Nanobody variants against a Gilsonvirus ferritin/DPS domain-containing protein

Target, the Gilsonvirus ferritin/DPS domain-containing protein: MNANLEEILGGLITASLQTKDFHWNLRGREFLYLHPMLDELYADLNGYADTLAERARAIGQHVTGSVEYSYTSEPIRFDEAVDELSSHLNTNSVHIKNALSQYENDLATQDVLIEIQRGLDKWTWMFNESLS

Starting nanobody, numbered sequentially along the chain: QVQLVESGGGMVQPGGSLRLSCAASGFPISIHLMSWVRRAPGKGPEWVSYIIGGSGYTDYADSVKGRFTISRDNAKNTLYLQMNSLKPEDTALYYCARRVGTDQGSQRAIWGQGTQVTVSS

Co-folded model of the target and the binder:
């Protein structure tokens, strides 16, 4: 099964929606710390999505951001929010890793994917460290 | 509370089929990396398959490729493993997991209790 850029784009958009959802619904002692960091993550994820979508169009691939995301109905606490986000970011990173071989003969696209992967891995690492 | 509950295991003759289910609660499986991992008697955990959140991209261990199929139903929040052409070496306790890829042992992985699959004549 071949991953494509549209599918990776959907994952990034879904992660950005989850990030903003948690930004709005975060409660607890770590609010002042995490609330602004979620906006930083949101900005980064949307930047990754934009970069990926534009590359896909430049190489002639169709992109739609069709995603499904169910917003939380309850306030969310620091540990749950960080665990959910780090898991989601890791999922996106694995998706990209598996796509890299599909673009071994298109170094420009591969470079875009690697850059996004490094960003996702950095956020995942930072969130994982905050759970210890 | 986050929970994974496996079912569908049992005894089956070689060449037979089983379908395992994993009911998830407390989080949406649609956006998470979900995996099947098995532990044969006297052996450590062996990764079997995963499905990536979002796209549904899947991958399999070489030992099960072509015989096993991972899938999910996002509306029912349930992960599946269809196992065909079963062999005695597939005998194991099968676990459903969140956040376990091919690199086994993610420190925040969530595991179910497991369901036993026994393949024997």
């Amino acid at each position: 099964m071949n991953a494509n850029l549209e599918e990776i784009l959907g994952g990034l958009i879904t992660a950005s929606l989850q990030t903003k959802d948690f930004h709005w619904n975060l409660r607890g002692r770590e609010f002042l710390y995490l609330h602004p960091m979620l906006d930083e993550l949101y900005a980064d994820l949307n930047g990754y999505a934009d970069t990926l979508a534009e590359r896909a169009r430049a190489i002639g691939q169709h992109v739609t951001g069709s995603v499904e995301y169910s917003y939380t109905s309850e306030p969310i606490r620091f540990d749950e929010a960080v665990d959910e986000l780090s898991s989601h970011l890791n999922t996106n990173s694995v998706h990209i890793k598996n796509a890299l071989s599909q673009y071994e003969n298109d170094l420009a696209t591969q470079d875009v994917l690697i850059e996004i992967q490094r960003g996702l891995d950095k956020w995942t690492w930072m969130f994982n460290e905050s759970l210890s | 509370q986050v929970q994974l509950v496996e079912s569908g295991g049992g005894m089956v003759q070689p060449g037979g089929s089983l379908r395992l289910s994993c009911a998830a609660s407390g989080f949406p499986i649609s956006i998470h990396l979900m995996s099947w991992v098995r532990r044969a008697p006297g052996k450590g955990p062996e990764w079997v398959s995963y499905i990536i959140g979002g796209s549904g991209y899947t991958d399999y261990a070489d030992s099960v490729k072509g015989r096993f199929t991972i899938s999910r139903d996002n509306a029912k929040n349930t992960l599946y493993l269809q196992m065909n052409s079963l062999k005695p070496e597939d005998t194991a306790l099968y676990y459903c997991a969140r956040r376990v890829g091919t690199d086994q042992g993610s420190q925040r992985a969530i595991w179910g209790q497991g369901t036993q699959v026994t393949v024997s004549s």

All structures and binding effects here were computed, not measured.

1. Mutating histidine 32 to lysine and glycine 53 to tyrosine sent computed binding far down. In CDR1, His32 had rested against target Glu84 and Ser87 and hydrogen bonded to both, while Gly53 in CDR2 had only grazed target Thr91. The variant could not be placed reliably. Losing the ring or crowding the space around the glycine could each explain this.

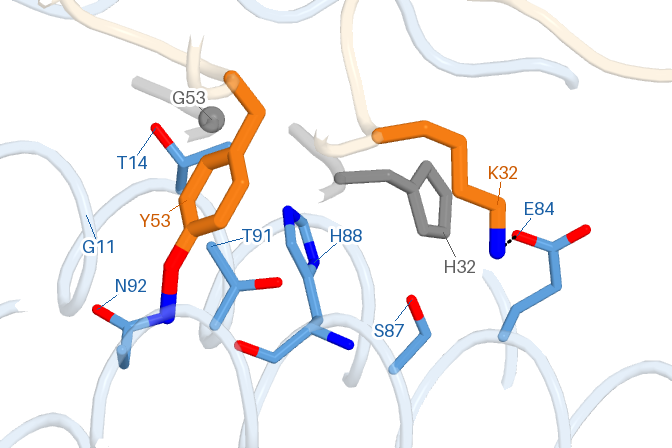
Histidine 32 to lysine and glycine 53 to tyrosine, with old side chains gray, new ones orange and target residues, including Glu84, Ser87 and Thr91, blue. These views use one predicted model apiece and draw its polar contacts as dashes; the discussion ignores those that don't recur across predictions.

2. With arginine 99 to serine, computed binding went up, making this the best design so far. The CDR3 arginine had formed a salt bridge with target Asp83 and hydrogen bonds to Ser86 and Asn128. Serine instead hydrogen bonded to target Ser87, which binder Arg98 now also engaged, and binder Phe27 settled against target Glu84. The smaller side chain may have let its neighbors fit more closely.

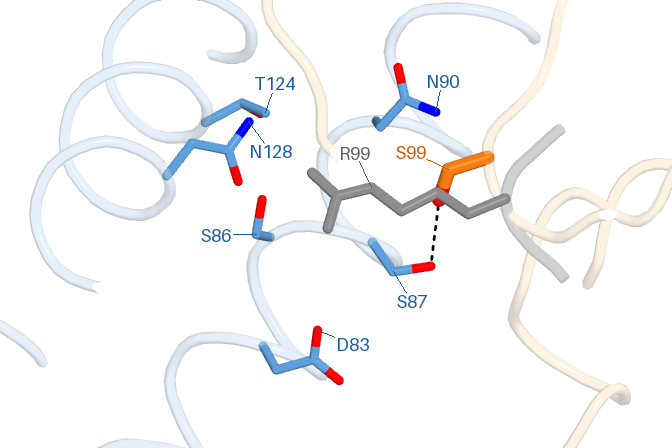
Arginine 99 to serine, with target Asp83, Ser86, Ser87 and Asn128.

3. Isoleucine 52 to valine plus serine 55 to proline lowered computed binding sharply. These CDR2 residues had leaned on the target, Ile52 on Val94 and His95 and Ser55 on Glu7, and no dependable binding mode remained. Valine has less reach and proline restricts the backbone, so either could have spoiled the fit.

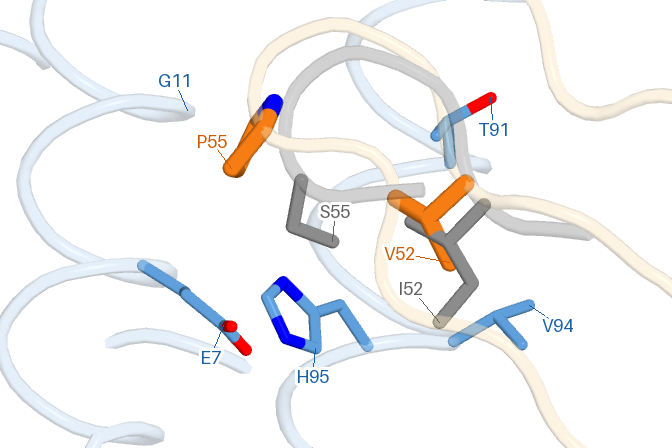
Isoleucine 52 to valine and serine 55 to proline, with target Glu7, Val94 and His95.

4. After proline 28 to valine and isoleucine 31 to asparagine, both in CDR1, computed binding fell a long way. Ile31 had lain against target His88, and Pro28 had brushed Glu84. The nanobody now sat differently, with Val28 against target Ser70 and Asn31 touching target Tyr69 and hydrogen bonding to the Ser70 backbone. The hydrophobic contact with His88 may have helped set the original orientation, though neither mutation was tested alone.

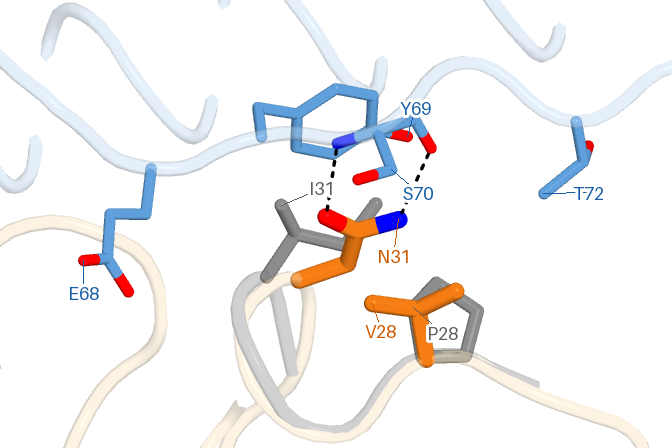
Proline 28 to valine and isoleucine 31 to asparagine, with target Tyr69 and Ser70.

5. Changing serine 55 to arginine brought computed binding down. Serine had simply rested on target Glu7, whereas arginine added salt bridges to Glu6 and Glu7 and a backbone hydrogen bond to Glu7. Binder Ile52 gained contact with target Thr91, but binder Phe27 lost target Glu84. Exposed salt bridges often barely repay the cost of shedding water and immobilizing a long side chain, which may apply here.

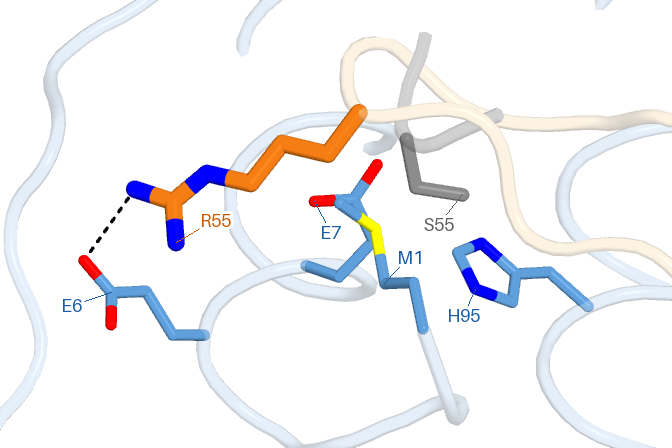
Serine 55 to arginine, with target Glu6 and Glu7.

6. Tyrosine 57 to histidine raised computed binding and was carried forward. The CDR2 tyrosine had lain across target Met1, Ala3 and Asn98. Histidine hydrogen bonded to Asn98, and binder Ile52 came into contact with that residue too. A compact polar ring plausibly suited the asparagine amide while leaving room for the isoleucine.

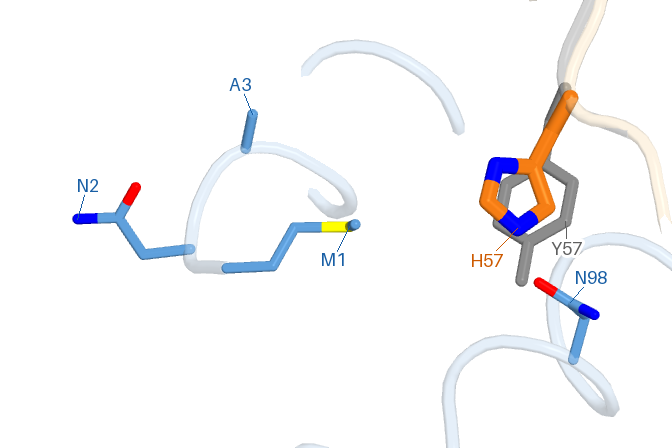
Tyrosine 57 to histidine, with target Met1, Ala3 and Asn98.

7. On changing histidine 32 to serine, computed binding dropped steeply. His32 had nestled among target Glu84, Ser87 and His88, with a hydrogen bond to Ser87, and without it the complex became uncertain. Serine can hydrogen bond, but was probably too short to fill the ring's place.

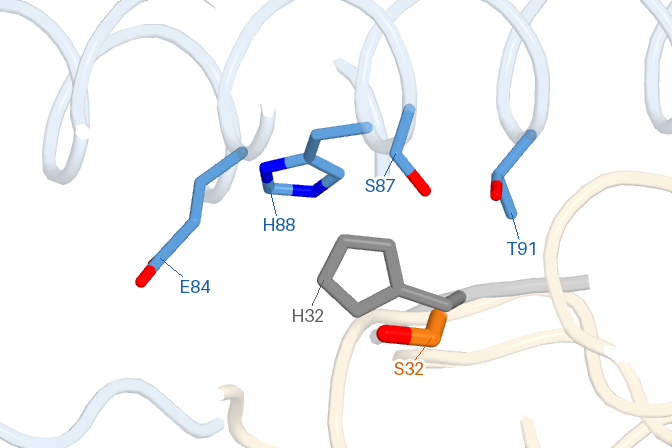
Histidine 32 to serine, with target Glu84, Ser87 and His88.

8. Glycine 56 to serine left computed binding about level and was not kept. Neither residue at this CDR2 position touched the target consistently. Binder His57 gained packing against target Asn98, while binder Phe27 and Tyr50 lost contact with target Glu84 and Val94, respectively. These shifts were apparently minor or offset one another.

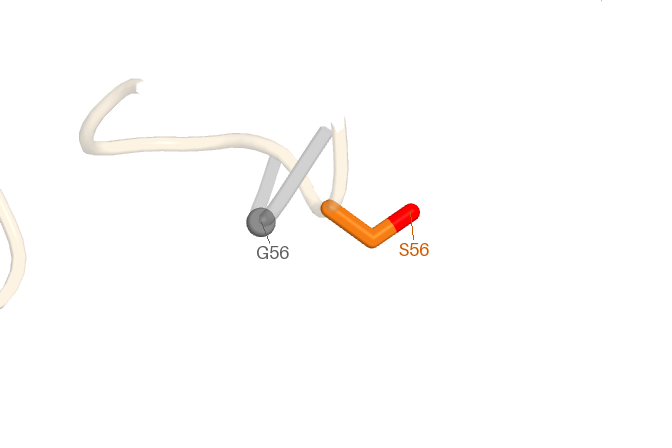
Glycine 56 to serine, with no target residue near enough to draw.

9. Combining leucine 33 to histidine with glycine 53 to isoleucine drove computed binding far down. Leu33 in CDR1 had made a backbone hydrogen bond with target Thr91 and packed against Thr91 and Val94, while Gly53 just reached Thr91. No trustworthy placement emerged. A polar ring beside Val94 and added bulk at the glycine are both plausible causes.

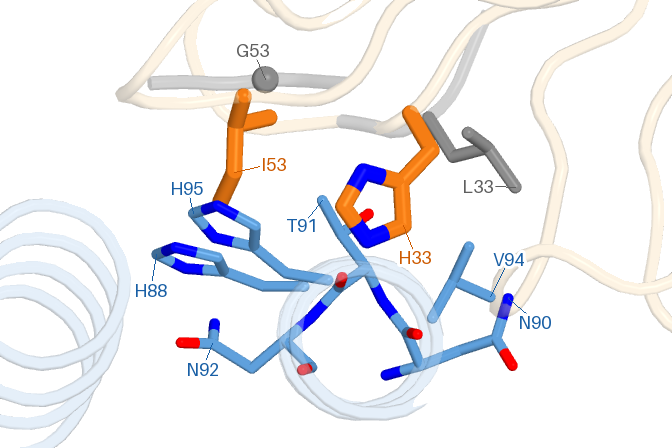
Leucine 33 to histidine and glycine 53 to isoleucine, with target Thr91 and Val94.

10. Leucine 33 to glutamate, on its own, cut computed binding heavily. Where leucine had covered target Thr91 and Val94, the variant found no convincing arrangement. A backbone hydrogen bond needs no particular side chain, so the likelier problem was putting a charge against a nonpolar patch.

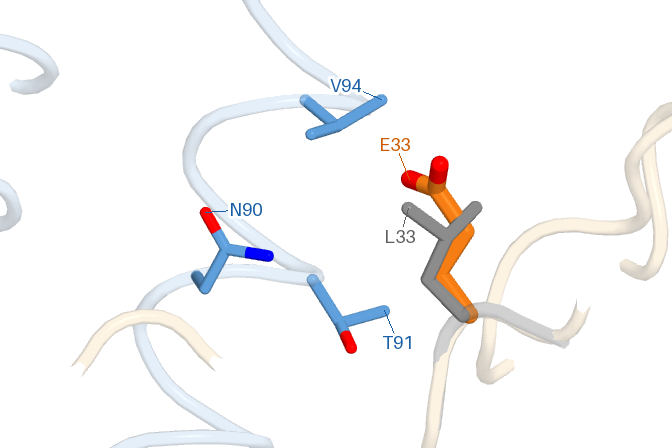
Leucine 33 to glutamate, with target Asn90, Thr91 and Val94.

11. With histidine 32 to tyrosine, computed binding went far down. Tyrosine still lay against target Glu84, Ser87 and His88, but traded the Ser87 hydrogen bond for bonds to Gln18 and Glu84. Binder Arg98 switched its salt bridge from target Asp83 to Glu84, and binder Phe27 and Tyr50 lost packing contacts, although His57 gained packing. The larger ring seems to have made its new bonds at the expense of the surrounding interface.

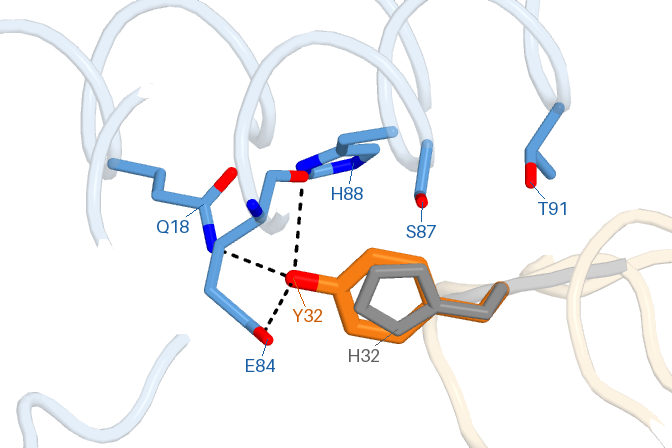
Histidine 32 to tyrosine, with target Gln18, Glu84, Ser87 and His88.

12. Proline 28 to lysine together with histidine 57 to tyrosine reduced computed binding. Lys28 only skimmed target Ser70 and Glu84. The restored tyrosine touched target Asn98 without histidine's hydrogen bond, and binder Ile52 lost its contact there. This mirrored variant 6, suggesting that the reversal contributed, though lysine may have too.

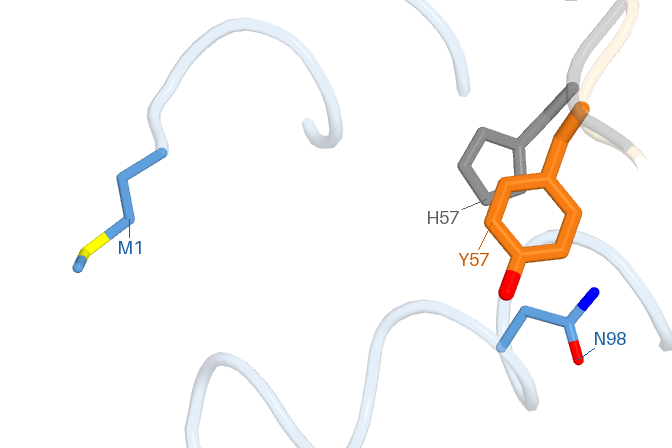
Histidine 57 to tyrosine, with target Met1 and Asn98.

13. Switching arginine 98 to glutamate made computed binding plunge. This CDR3 arginine had formed a salt bridge with target Asp83 and both touched and hydrogen bonded to Ser87. The variant had no well-defined position on the target. Glutamate presumably replaced attraction with repulsion beside the acidic Asp83 and Glu84.

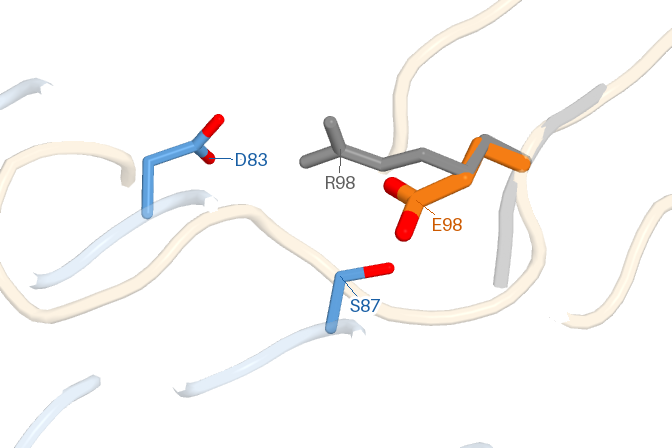
Arginine 98 to glutamate, with target Asp83 and Ser87.

14. For proline 28 to histidine plus arginine 98 to histidine, computed binding was far lower. Pro28 had scarcely met target Glu84, whereas Arg98 had held Asp83 and Ser87, and the new complex could not be modelled with confidence. A shorter, mostly neutral histidine would be a poor partner for Asp83, making position 98 the likelier cause, but the effects were not separated.

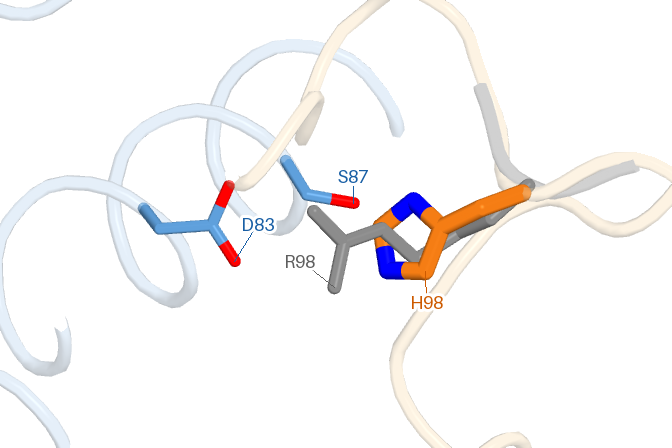
Arginine 98 to histidine, with target Asp83 and Ser87.

15. Threonine 102 to lysine and glutamine 104 to leucine pushed computed binding up, and both joined the best design so far. Neither CDR3 position had a lasting target contact before or after. Nearby, binder Val100 gained packing and a backbone hydrogen bond with target Asn90, and binder Arg108 gained a hydrogen bond to target Asn128. Binder Ser99 lost its bond to target Ser87, and binder Asp103 its salt bridge to target Lys97. The pair may have reshaped the loop, but neither can be credited alone.

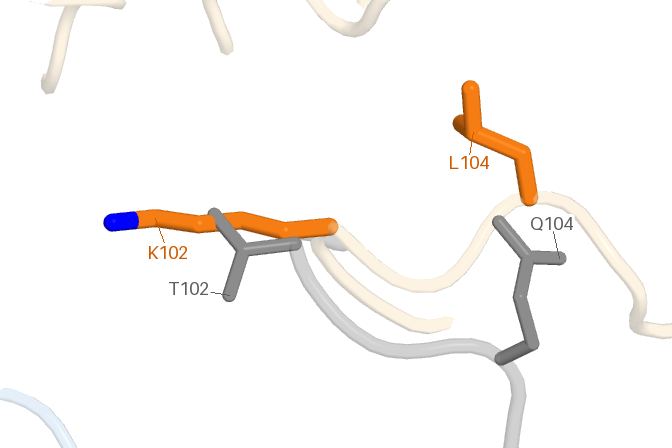
Threonine 102 to lysine and glutamine 104 to leucine, with no target residue near enough to draw.

16. After glutamine 107 to lysine, computed binding was essentially unchanged, and the mutation was dropped. Neither side chain engaged the target steadily, so the added CDR3 charge probably had no partner.

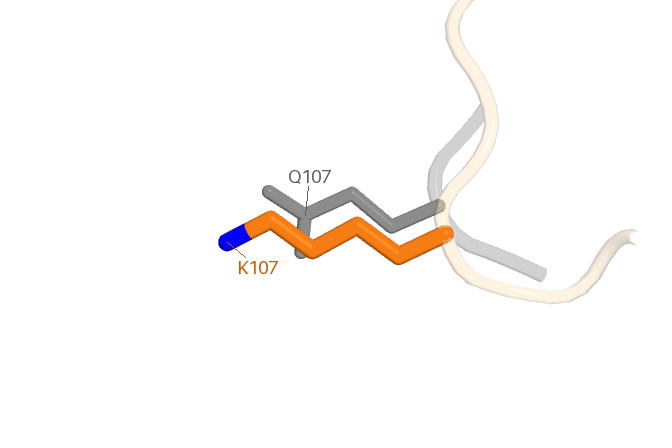
Glutamine 107 to lysine, with no target residue near enough to draw.

17. Leucine 33 to tyrosine took computed binding down sharply. Leucine had sat against target Val94 with a backbone hydrogen bond to Thr91, and tyrosine gave no reliable docking. Its long, hydroxyl-tipped ring was probably a poor match for the space leucine occupied.

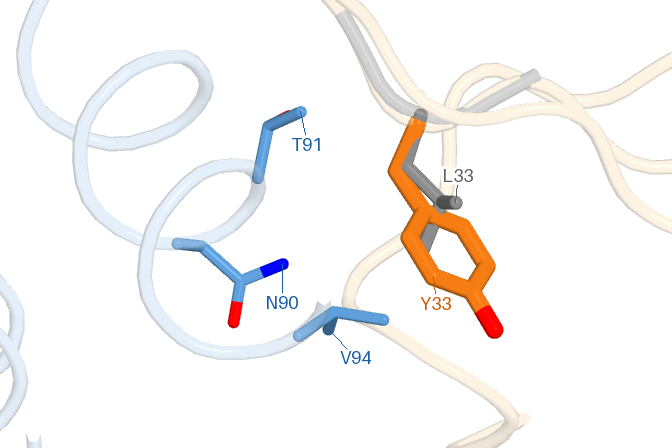
Leucine 33 to tyrosine, with target Asn90, Thr91 and Val94.

18. Leucine 33 to glutamate, now in the design carrying Lys102 and Leu104, again lowered computed binding greatly. No credible interface replaced leucine's contacts with target Thr91 and Val94, suggesting that the altered CDR3 could not compensate for a charge here.

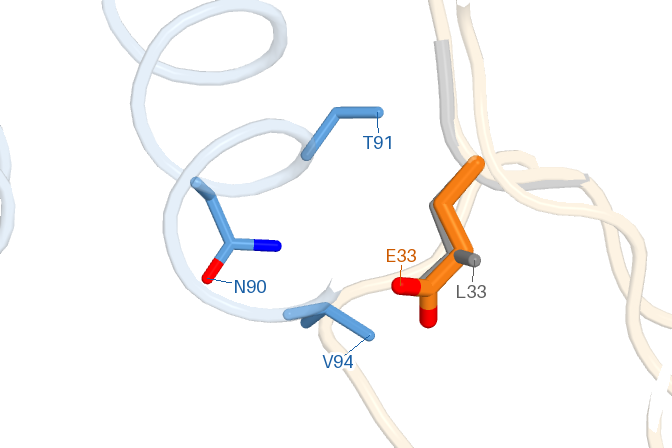
Leucine 33 to glutamate, beside target Asn90, Thr91 and Val94.

The best design overall was variant 15, with computed binding far above the start. It carried arginine 99 to serine, tyrosine 57 to histidine, threonine 102 to lysine and glutamine 104 to leucine. In its confidently predicted complex, binder His57 hydrogen bonded to target Glu7 rather than Asn98.

Final sequence: QVQLVESGGGMVQPGGSLRLSCAASGFPISIHLMSWVRRAPGKGPEWVSYIIGGSGHTDYADSVKGRFTISRDNAKNTLYLQMNSLKPEDTALYYCARSVGKDLGSQRAIWGQGTQVTVSS

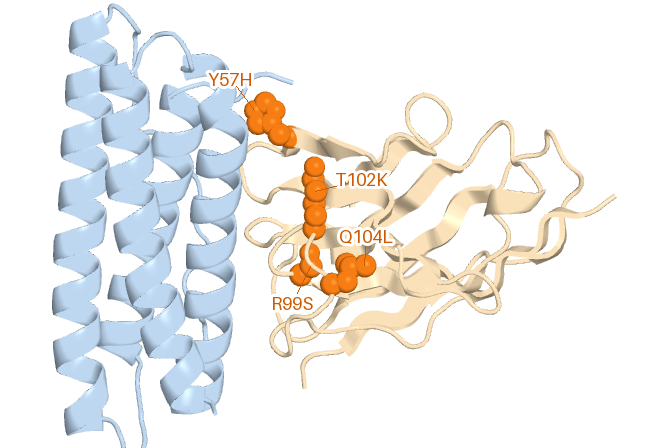
The whole final complex, with the target pale blue, the binder pale orange and side chains that differ from the start as orange spheres.

The predictions favor a binder that fits closely along the target's helical surface from Asp83 to Asn98. The best-supported needs are histidine at binder position 32 against target Glu84, Ser87 and His88, leucine at 33 against Thr91 and Val94, and a long, positive arginine at 98 reaching Asp83. Binder Ile31 and Ile52 add hydrophobic contacts with target His88 and Val94, respectively, although each was changed only alongside another mutation. Around this core, compact polar residues are preferred: serine over arginine at 55 and 99, and histidine over tyrosine at 57. Lys102 and Leu104 are favored as a pair, apparently acting indirectly.

The predictions argue against serine or tyrosine at binder position 32, an acidic or bulky aromatic residue at 33, and losing the positive charge at 98. Bulk at 53 and proline at 55 are suspect, but were never tested alone. Extra hydrogen bonds or salt bridges should not be expected to improve binding if they disturb contacts already in place.